The starting design is a 63-residue minibinder with three strands and a helix, set against an N-acetyltransferase domain-containing protein from Bacillales.

Target sequence: MKLPLLQVETERLSIRPFQKEDYKSWLDGFQMRLPAQYKYDDGYHDMSSSTKEWFTEWIRGFDEAAHRDEMYVLGIFRKEDGANIGKLELIKILRMDYQWAMMGYSIHNQYWKSGYGVESVKAALSLFFNSLHFHRIELHIHVDNEPSVRLAERAGFSFECKREAFSLENDRWMDFLIYFKNKEMDI

Starting binder sequence: MNYRVEIQKIRYRDERGRVRYLYIIRVFDERGNLARVFFVRSSRPDMLEPILRRAAEVIARLS

Predicted complex (target, then binder):
Amino acid sequence: MKLPLLQVETERLSIRPFQKEDYKSWLDGFQMRLPAQYKYDDGYHDMSSSTKEWFTEWIRGFDEAAHRDEMYVLGIFRKEDGANIGKLELIKILRMDYQWAMMGYSIHNQYWKSGYGVESVKAALSLFFNSLHFHRIELHIHVDNEPSVRLAERAGFSFECKREAFSLENDRWMDFLIYFKNKEMDI
Amino acid sequence: MNYRVEIQKIRYRDERGRVRYLYIIRVFDERGNLARVFFVRSSRPDMLEPILRRAAEVIARLS
């Protein structure tokens, strides 16, 4: 399968697939994490088993998944210093007449409260609509995850509904809020 | 009247190297339109029973 260029730039950020040369900046992003700040923050954890060799194979897996139109993973890099701020993920739900995907993102908690989340999500939407030709992109947010709800709203997503027992996680069926954004149609 | 259920299994590794599975379950109505989608996330490789049980519940609501 042929892939388009999966890169987009903002004033402060470059959003693109990880490359093996990104290992140091990627590892630093995790090593500099603060302790978890709330329920949905992973916080700091030991990265000693995540070697450069492991990272290289890990990102090769992302390239393979993208070629299958299954999942797309993009690193978020700050232009000023090359820091890896976090990542975005897009998972295809269904092509055909739907052109529908779900998005996830994570920003390392030492970089919170600088607007990077909203900035990167908005830029990635443009990439996913225009280069990957999706029509509908959703954020699936745990019902009690207020920070993620605020980000969805600031990034221009619309609330659609609550889906009960939407995803099985840790042997429990979890409820989710569905936020969505459709590609704007040109006249 | 027939319903179709598609189960997609995505195997991946998280940033800590742990193997994870994401299942995407698509339930289509008799006309071939997507009626419902739901998800299963697990560290275990076999989640067919809870998937089929949930799919049956979804189908019952469409009837």
């Amino acid at each position: 399968m042929k892939l388009p260029l999966l890169q987009v730039e903002t004033e402060r950020l470059s959003i693109r697939p990880f490359q093996k040369e990104d290992y140091k900046s990627w590892l630093d992003g995790f090593q500099m994490r603060l302790p978890a700040q709330y329920k949905y923050d992973d916080g700091y954890h030991d990265m000693s088993s995540s070697t450069k060799e492991w990272f290289t194979e890990w990102i090769r897996g992302f390239d393979e998944a993208a070629h299958r139109d299954e999942m797309y993973v993009l690193g978020i890099f700050r232009k000023e210093d090359g820091a890896n701020i976090g990542k975005l993920e897009l998972i295809k739900i269904l092509r055909m007449d739907y052109q529908w995907a779900m998005m996830g993102y994570s920003i390392h908690n030492q970089y919170w409260k600088s607007g990077y989340g909203v900035e990167s999500v908005k830029a990635a939407l443009s990439l996913f609509f225009n280069s990957l030709h999706f029509h509908r992109i959703e954020l699936h947010i745990h019902v009690d995850n207020e920070p993620s709800v605020r980000l969805a709203e600031r990034a221009g997503f619309s609330f659609e509904c609550k889906r009960e027992a939407f995803s099985l996680e840790n042997d429990r069926w979890m409820d989710f809020l569905i936020y969505f954004k459709n590609k704007e149609m040109d006249i | 009247m027939n319903y179709r259920v598609e189960i997609q299994k995505i195997r991946y590794r998280d940033e800590r190297g742990r193997v994870r599975y994401l299942y995407i379950i698509r339930v289509f109505d008799e006309r071939g339109n997507l009626a419902r989608v739901f998800f299963v996330r697990s560290s275990r490789p076999d989640m067919l029973e809870p998937i089929l049980r949930r799919a049956a519940e979804v189908i019952a609501r469409l009837s």

Every structure here is a prediction, and every binding outcome is inferred from those structures without any measurement.

The binder's third strand pairs with the target's backbone at Phe166 and Leu168, while its second lies against target Ile91, Ile93 and Leu94. The loop carrying binder Glu15 and Arg16 reaches toward target Phe30, His45 and Trp58, and the helix meets target Leu168 and Trp173. Each round makes swaps in the template, the best design so far, and is judged against it.

## Round 1: position 33

Binder Asn33, in a loop, only grazes target Tyr98. True or false: p.Asn33Phe would boost affinity.

Result: False; predicted affinity stays level, and the template stands. The ring finds no lasting partner, so it probably has little to contribute.

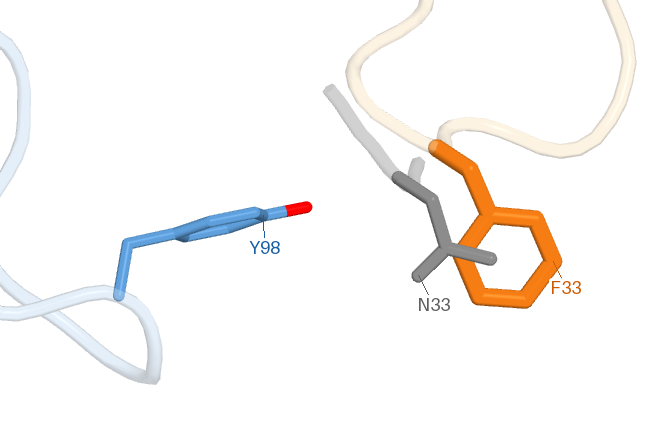
The p.Asn33Phe swap near target Tyr98, with the old side chain gray, the new one orange and target residues blue. These views use one predicted model apiece and draw its polar contacts as dashes; some don't hold up in repeat predictions, and the text doesn't count them.

## Round 2: positions 28, 37 and 50

Binder strand residues Phe28 and Val37 rest on target Leu94 and Trp100 respectively, and helix residue Pro50 on target Leu168. Are p.Phe28Leu, p.Val37Tyr and p.Pro50Asp together likely to hurt the interaction?

Result: Yes, they are predicted to hurt it and are dropped. Tyr37 adds contacts with target Ile93 and Phe166 and a hydrogen bond to target Glu138. However, Leu28 loses its partner and Asp50 brings charge near hydrophobic target Leu168, which may outweigh those additions.

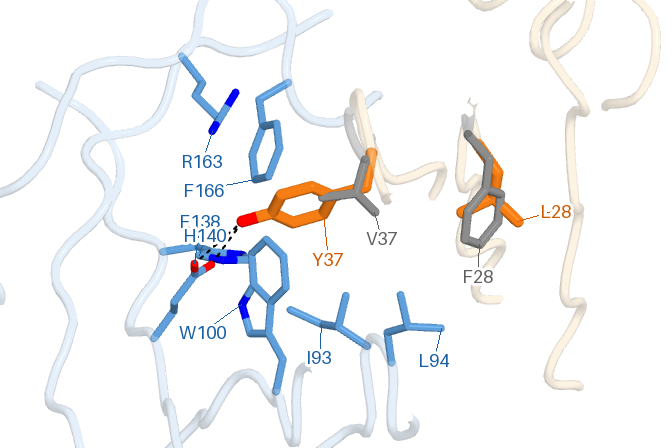
The p.Val37Tyr and p.Phe28Leu swaps with target Ile93, Leu94, Trp100, Glu138 and Phe166.

## Round 3: position 16

Binder loop residue Arg16 leans on target His45. Is p.Arg16Tyr an upgrade?

Result: Yes, a predicted upgrade, and it becomes the template. Tyr16 nestles against target Phe30, His45 and Met47 and hydrogen-bonds to target Arg33 and Asp42. A ring tipped with a hydroxyl seems well suited to this partly greasy, partly charged patch.

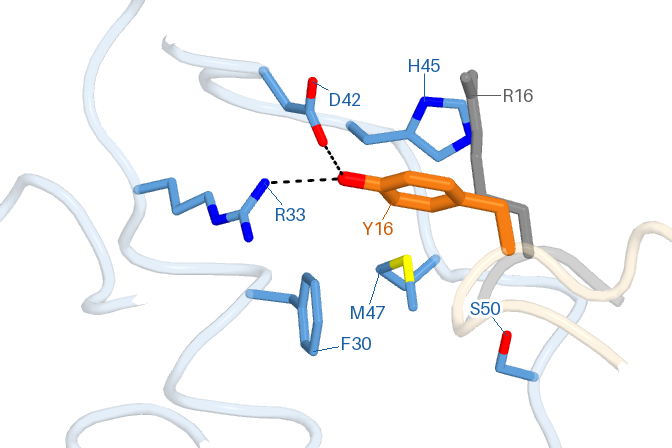
The p.Arg16Tyr swap among target Phe30, Arg33, Asp42, His45 and Met47.

## Round 4: positions 15, 16 and 17

Binder Glu15 touches target Phe30 and Trp58, close to the like charge of target Asp42. Binder Tyr16 fills its patch, and Gly17, opening the second strand, skims target Trp54. Would you expect p.Glu15Gln, p.Tyr16His and p.Gly17Trp to help engagement?

Result: No, they are predicted to hinder it greatly and are discarded. Gln15 adds target Met47, and Trp17 meets target Trp54, Glu57 and Trp58, but His16 retains only target His45. Losing the tyrosine's hydrogen bonds is a plausible cause, as is replacing a flexible glycine beside the loop.

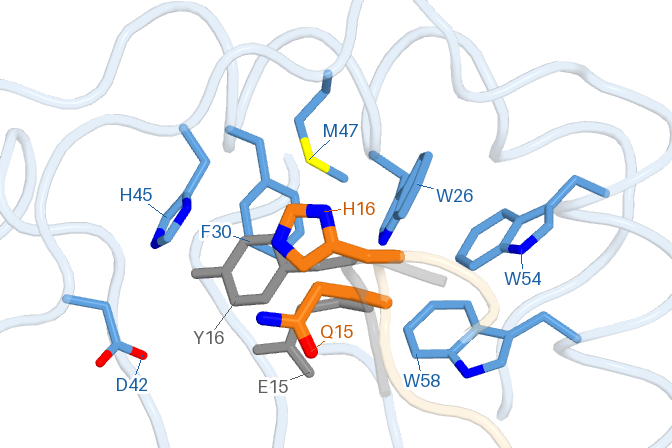
The p.Glu15Gln and p.Tyr16His swaps with target Phe30, Asp42, His45, Met47 and Trp58.

## Round 5: position 54

Arg54, on the binder's helix, hydrogen-bonds to the backbone of target Glu164 and Ala165 and lies against target Trp173. If p.Arg54Thr were adopted, would it be worth keeping?

Result: No, predicted binding declines, so arginine stays. Thr54 still touches target Trp173 but loses the hydrogen bonds, presumably because it is too short.

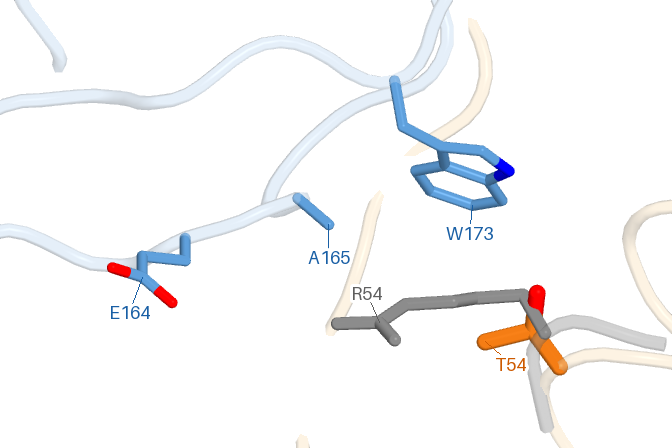
The p.Arg54Thr swap beside target Glu164, Ala165 and Trp173.

## Round 6: positions 15, 34 and 39

Binder Glu15 adjoins target Phe30 and Trp58, and loop residue Leu34 covers target Leu94, Tyr98 and Trp100. Binder Phe39, on the paired strand, sits among target Ile93, Met102, His140, Phe166 and Ser167. True or false: p.Glu15Trp, p.Leu34Arg and p.Phe39Tyr would raise affinity.

Result: False; predicted affinity falls sharply, and the set is rejected. The binder has no reliable modelled placement, so contacts cannot identify a cause. Added bulk at 15, charge at 34 and a buried hydroxyl at 39 are all possibilities.

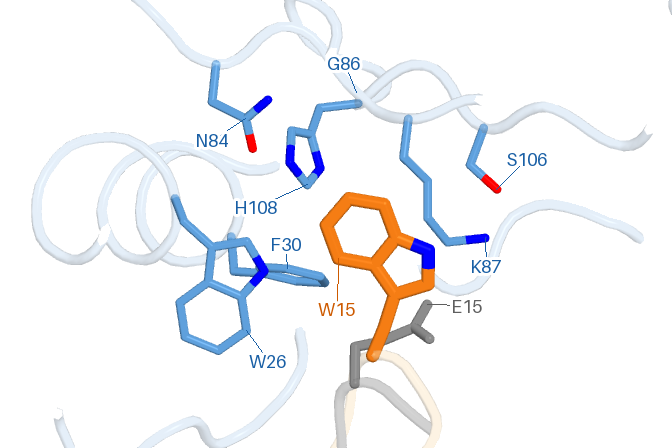
The p.Glu15Trp swap with target Trp26, Phe30 and Lys87.

## Round 7: positions 14, 15 and 22

On the binder's strands, Asp14 brushes target Trp54 and Trp58, and Leu22 rests on target Ile91. Binder Glu15 lies against target Phe30. Might p.Asp14Glu, p.Glu15Tyr and p.Leu22Gln hurt the interaction?

Result: Yes, the predicted harm is large, and none is kept. Glu14 remains marginal, while Tyr15 reaches target Trp26 and His45 and hydrogen-bonds to target Asp42. Gln22 sets a polar amide against hydrophobic target Ile91, a possible cost, though no swap can be singled out.

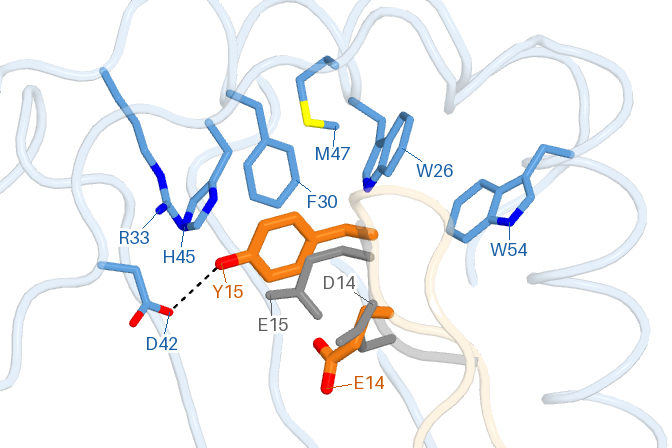
The p.Glu15Tyr and p.Asp14Glu swaps with target Trp26, Phe30, Asp42, His45 and Trp54.

## Round 8: positions 15, 34 and 41

Binder Glu15 and Leu34 contact the patches around target Phe30 and Tyr98 respectively. Binder Arg41, on the third strand, forms a salt bridge with target Glu169. Is combining p.Glu15Leu, p.Leu34Phe and p.Arg41His an upgrade?

Result: No, a predicted downgrade, so the template holds. Leu15 keeps only target Phe30, Phe34 loses a backbone hydrogen bond to target Tyr98, and His41 gives up the salt bridge. Binder Tyr16 also loses its bonds to target Arg33 and Asp42. Any of these losses could contribute.

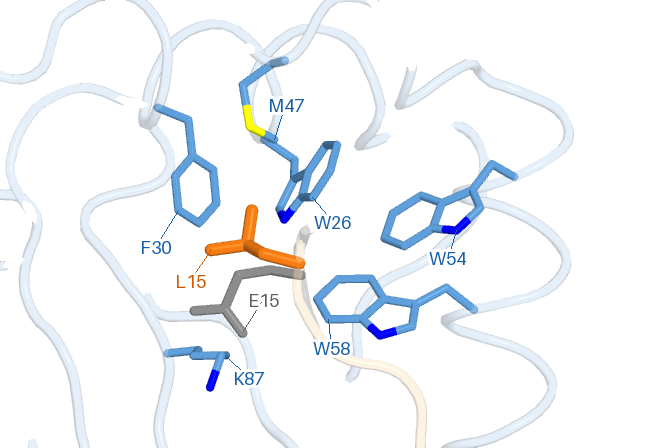
The p.Glu15Leu swap with target Trp26, Phe30, Trp58 and Lys87.

## Round 9: positions 10, 14 and 40

On the binder's first strand, Ile10 grazes target Glu70 and Asp14 grazes target Trp54 and Trp58. Binder Val40, on the third, touches target Leu168 and Trp173. Should p.Ile10Leu, p.Asp14Glu and p.Val40Ala help engagement?

Result: No, they are expected to hinder it and are set aside. Leu10 settles on target Glu70 and Glu14 changes little, but Ala40 no longer reaches target Trp173. That gap may matter, as may binder Tyr16 slipping from target Phe30 and Arg33.

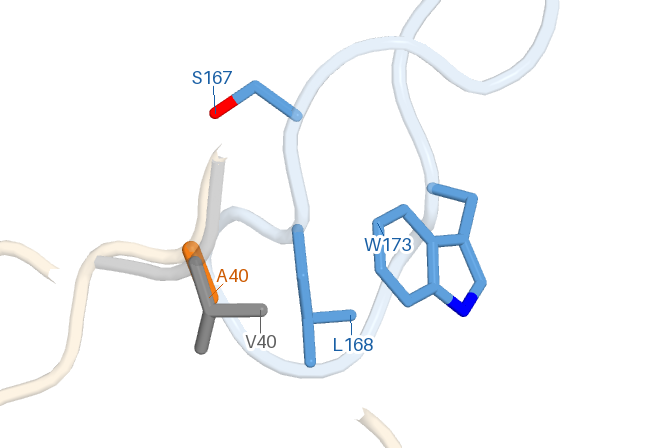
The p.Val40Ala swap beside target Ser167, Leu168 and Trp173.

## Round 10: position 38

Binder Phe38, on the third strand, lies against target Trp173. Would p.Phe38Ala be worth keeping?

Result: No, predicted binding declines steeply, and phenylalanine stays. Ala38 makes no lasting contact, and neighbouring Phe39 loses its backbone pairing with target Phe166. The ring probably both covers the tryptophan and holds the strand in place.

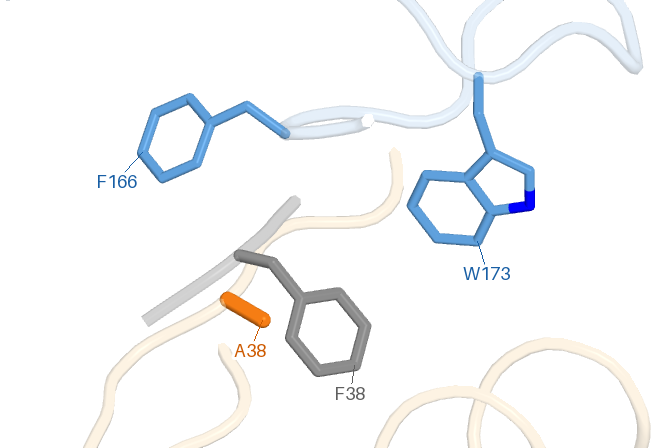
The p.Phe38Ala swap with target Phe166 and Trp173.

## Round 11: position 15

Binder Glu15 touches target Phe30 and Trp58, near negatively charged target Asp42. True or false: p.Glu15Asp would boost affinity.

Result: False; predicted affinity is about level, and the template is unchanged. Asp15 keeps both aromatic contacts and trades the nearby like charge for a salt bridge with target Lys87. The contacts do not explain why this brings no gain.

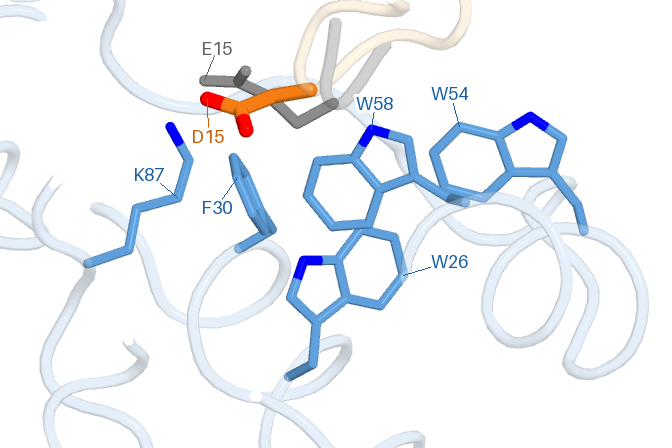
The p.Glu15Asp swap with target Phe30, Trp58 and Lys87.

## Round 12: positions 8, 34 and 38

Binder Gln8, on the first strand, brushes target Glu70. Binder Leu34 meets target Leu94, Tyr98 and Trp100, and Phe38 meets target Trp173. Are p.Gln8Arg, p.Leu34Met and p.Phe38Leu likely to hurt?

Result: Yes, badly in the prediction, and all are dropped. Arg8 bonds to the backbone of target Lys92 but approaches its positive charge. Met34 loses target Tyr98, and Leu38 leaves target Trp173 for Phe166. Round 10 makes the missing ring a strong suspect, though it is not isolated here.

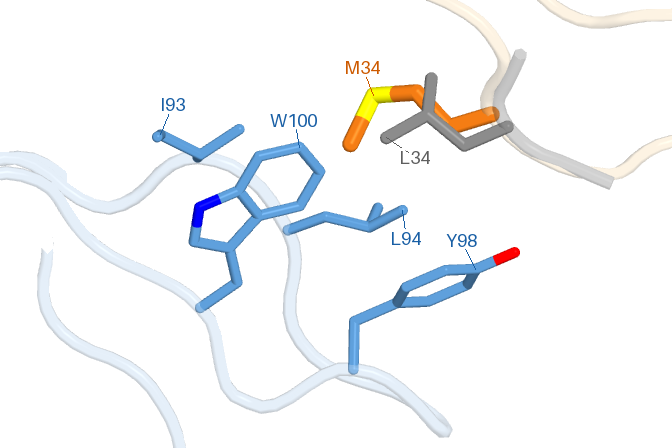
The p.Leu34Met swap with target Leu94, Tyr98 and Trp100.

## Round 13: positions 15, 26 and 34

Binder Arg26, on the second strand, touches target Leu94 and hydrogen-bonds to the backbone of target Ile93. Binder Glu15 sits by target Phe30, and Leu34 by target Leu94, Tyr98 and Trp100. Is the set p.Glu15Asp, p.Arg26Tyr and p.Leu34Val an upgrade?

Result: Yes, a predicted upgrade, and all three enter the template. Asp15 bridges to target Lys87. Tyr26 preserves arginine's contacts and also presses on target Ile93, as suits a ring on a hydrophobic strand. Val34 keeps only target Tyr98, backbone hydrogen bond included. Since p.Glu15Asp alone was neutral, the gain probably involves one or both of the other swaps.

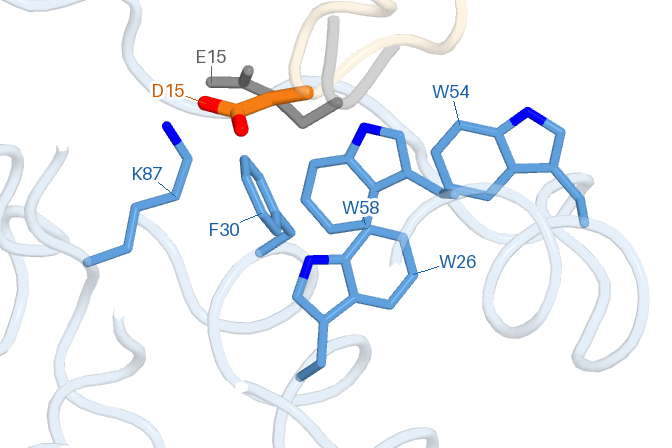
The p.Glu15Asp swap with target Trp26, Phe30, Trp58 and Lys87.

## Round 14: position 33

Binder Asn33 still only skims target Tyr98. Would you expect p.Asn33Glu to help engagement?

Result: No, predicted engagement seems unaffected, so asparagine remains. Glu33 hydrogen-bonds to target Tyr98, but a bond at the rim may do little more than replace one with water.

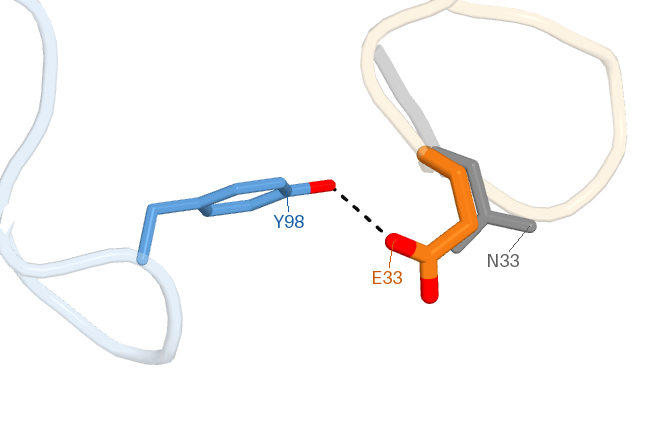
The p.Asn33Glu swap beside target Tyr98.

## Round 15: position 44

Binder loop residue Arg44 now has only slight contact with target Asp171. Would p.Arg44Lys be worth adopting?

Result: Not especially; predicted binding barely changes, and it is passed over. Lys44 offers the same charge and equally slight contact, which likely explains the tie.

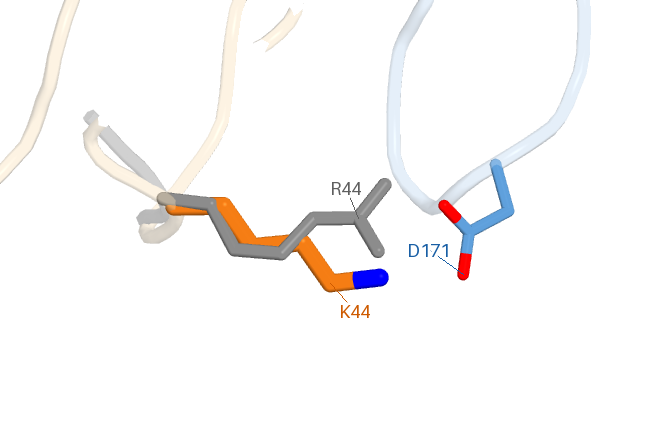
The p.Arg44Lys swap near target Asp171.

## Round 16: positions 27, 33 and 63

Binder strand residue Val27 and terminal Ser63 have no stable target partners, and Asn33 grazes target Tyr98. True or false: p.Val27Ile, p.Asn33Glu and p.Ser63Gln would boost affinity.

Result: False; predicted affinity holds level, as does the template. Ile27 and Gln63 remain unengaged, and Glu33 lacks its earlier hydrogen bond. All three seem too peripheral to matter.

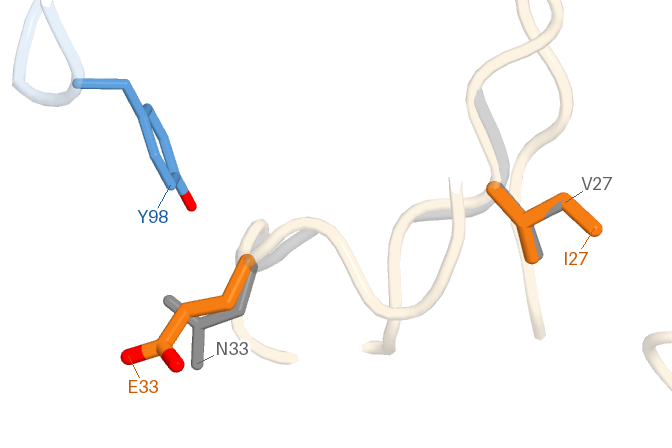
The p.Asn33Glu and p.Val27Ile swaps with target Tyr98.

## Round 17: position 8

Binder Gln8 lightly touches target Glu70 and Lys92. Is p.Gln8Lys likely to hurt the interaction?

Result: No, the predicted interaction stays much the same, and the swap is not kept. Lys8 forms a salt bridge with target Glu70, while binder Phe39 loses touch with target Ile93. The bridge may be too exposed to add much.

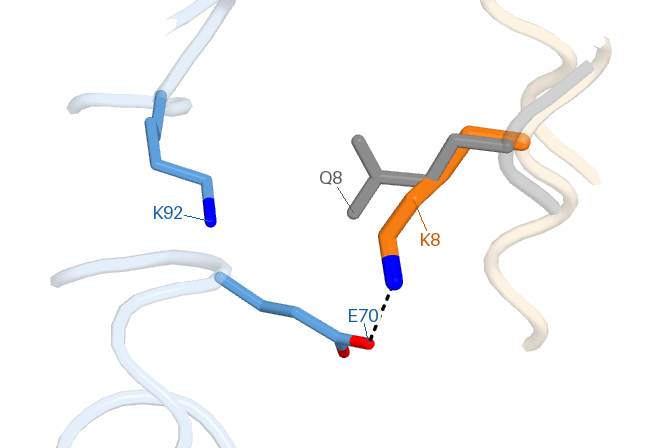
The p.Gln8Lys swap with target Glu70 and Lys92.

## Round 18: position 50

Pro50, in the binder's helix, now just brushes target Leu168 and Trp173. Is p.Pro50Ile an upgrade?

Result: No, more of a predicted sidegrade, so proline stays. Ile50 engages those residues no more closely, so its hydrophobic bulk apparently goes unused.

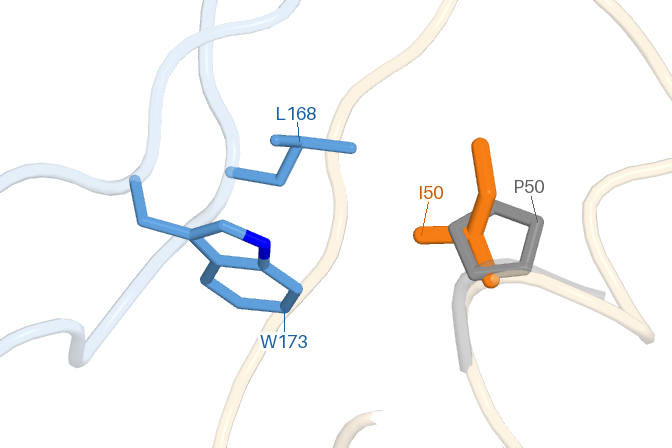
The p.Pro50Ile swap near target Leu168 and Trp173.

## What this target wants

The best design comes from round 13 and carries p.Glu15Asp, p.Arg16Tyr, p.Arg26Tyr and p.Leu34Val. It is predicted to bind better than the start, with a confidently modelled interface.

Final binder sequence: MNYRVEIQKIRYRDDYGRVRYLYIIYVFDERGNVARVFFVRSSRPDMLEPILRRAAEVIARLS

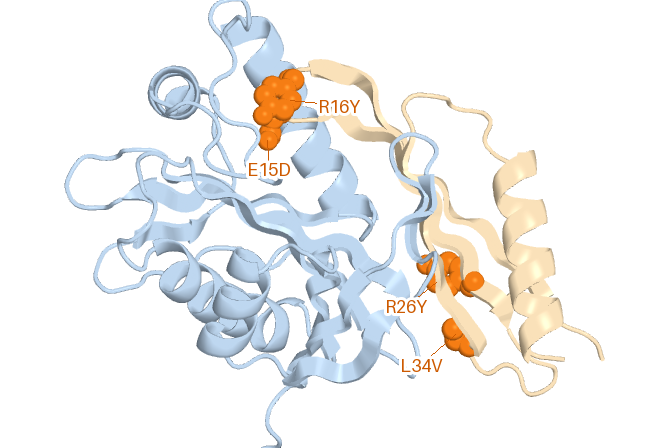
The final complex, with the target pale blue, the binder pale orange and side chains that differ from the start as orange spheres.

The predictions favor a binder strand paired with target Phe166 and Leu168, with aromatic Phe38 covering target Trp173 and long Arg54 reaching the target backbone nearby. They also favor tyrosine at binder position 16, where it combines packing with hydrogen bonds. Single swaps support these three side-chain choices.

Grouped swaps suggest, less firmly, keeping binder Leu22, Phe28, Phe39 and Val40 hydrophobic and Arg41 positive opposite target Glu169. Binder Tyr26 and Val34 are favored as a pair alongside Asp15, although either acid serves at 15 in the earlier template.

The predictions disfavor shrinking binder side chains 38 and 54, and every set placing an uncharged residue at 15 fares worse, though always with other swaps. Single swaps at binder positions 8, 33, 44 and 50 make little predicted difference, even when they add a hydrogen bond or salt bridge.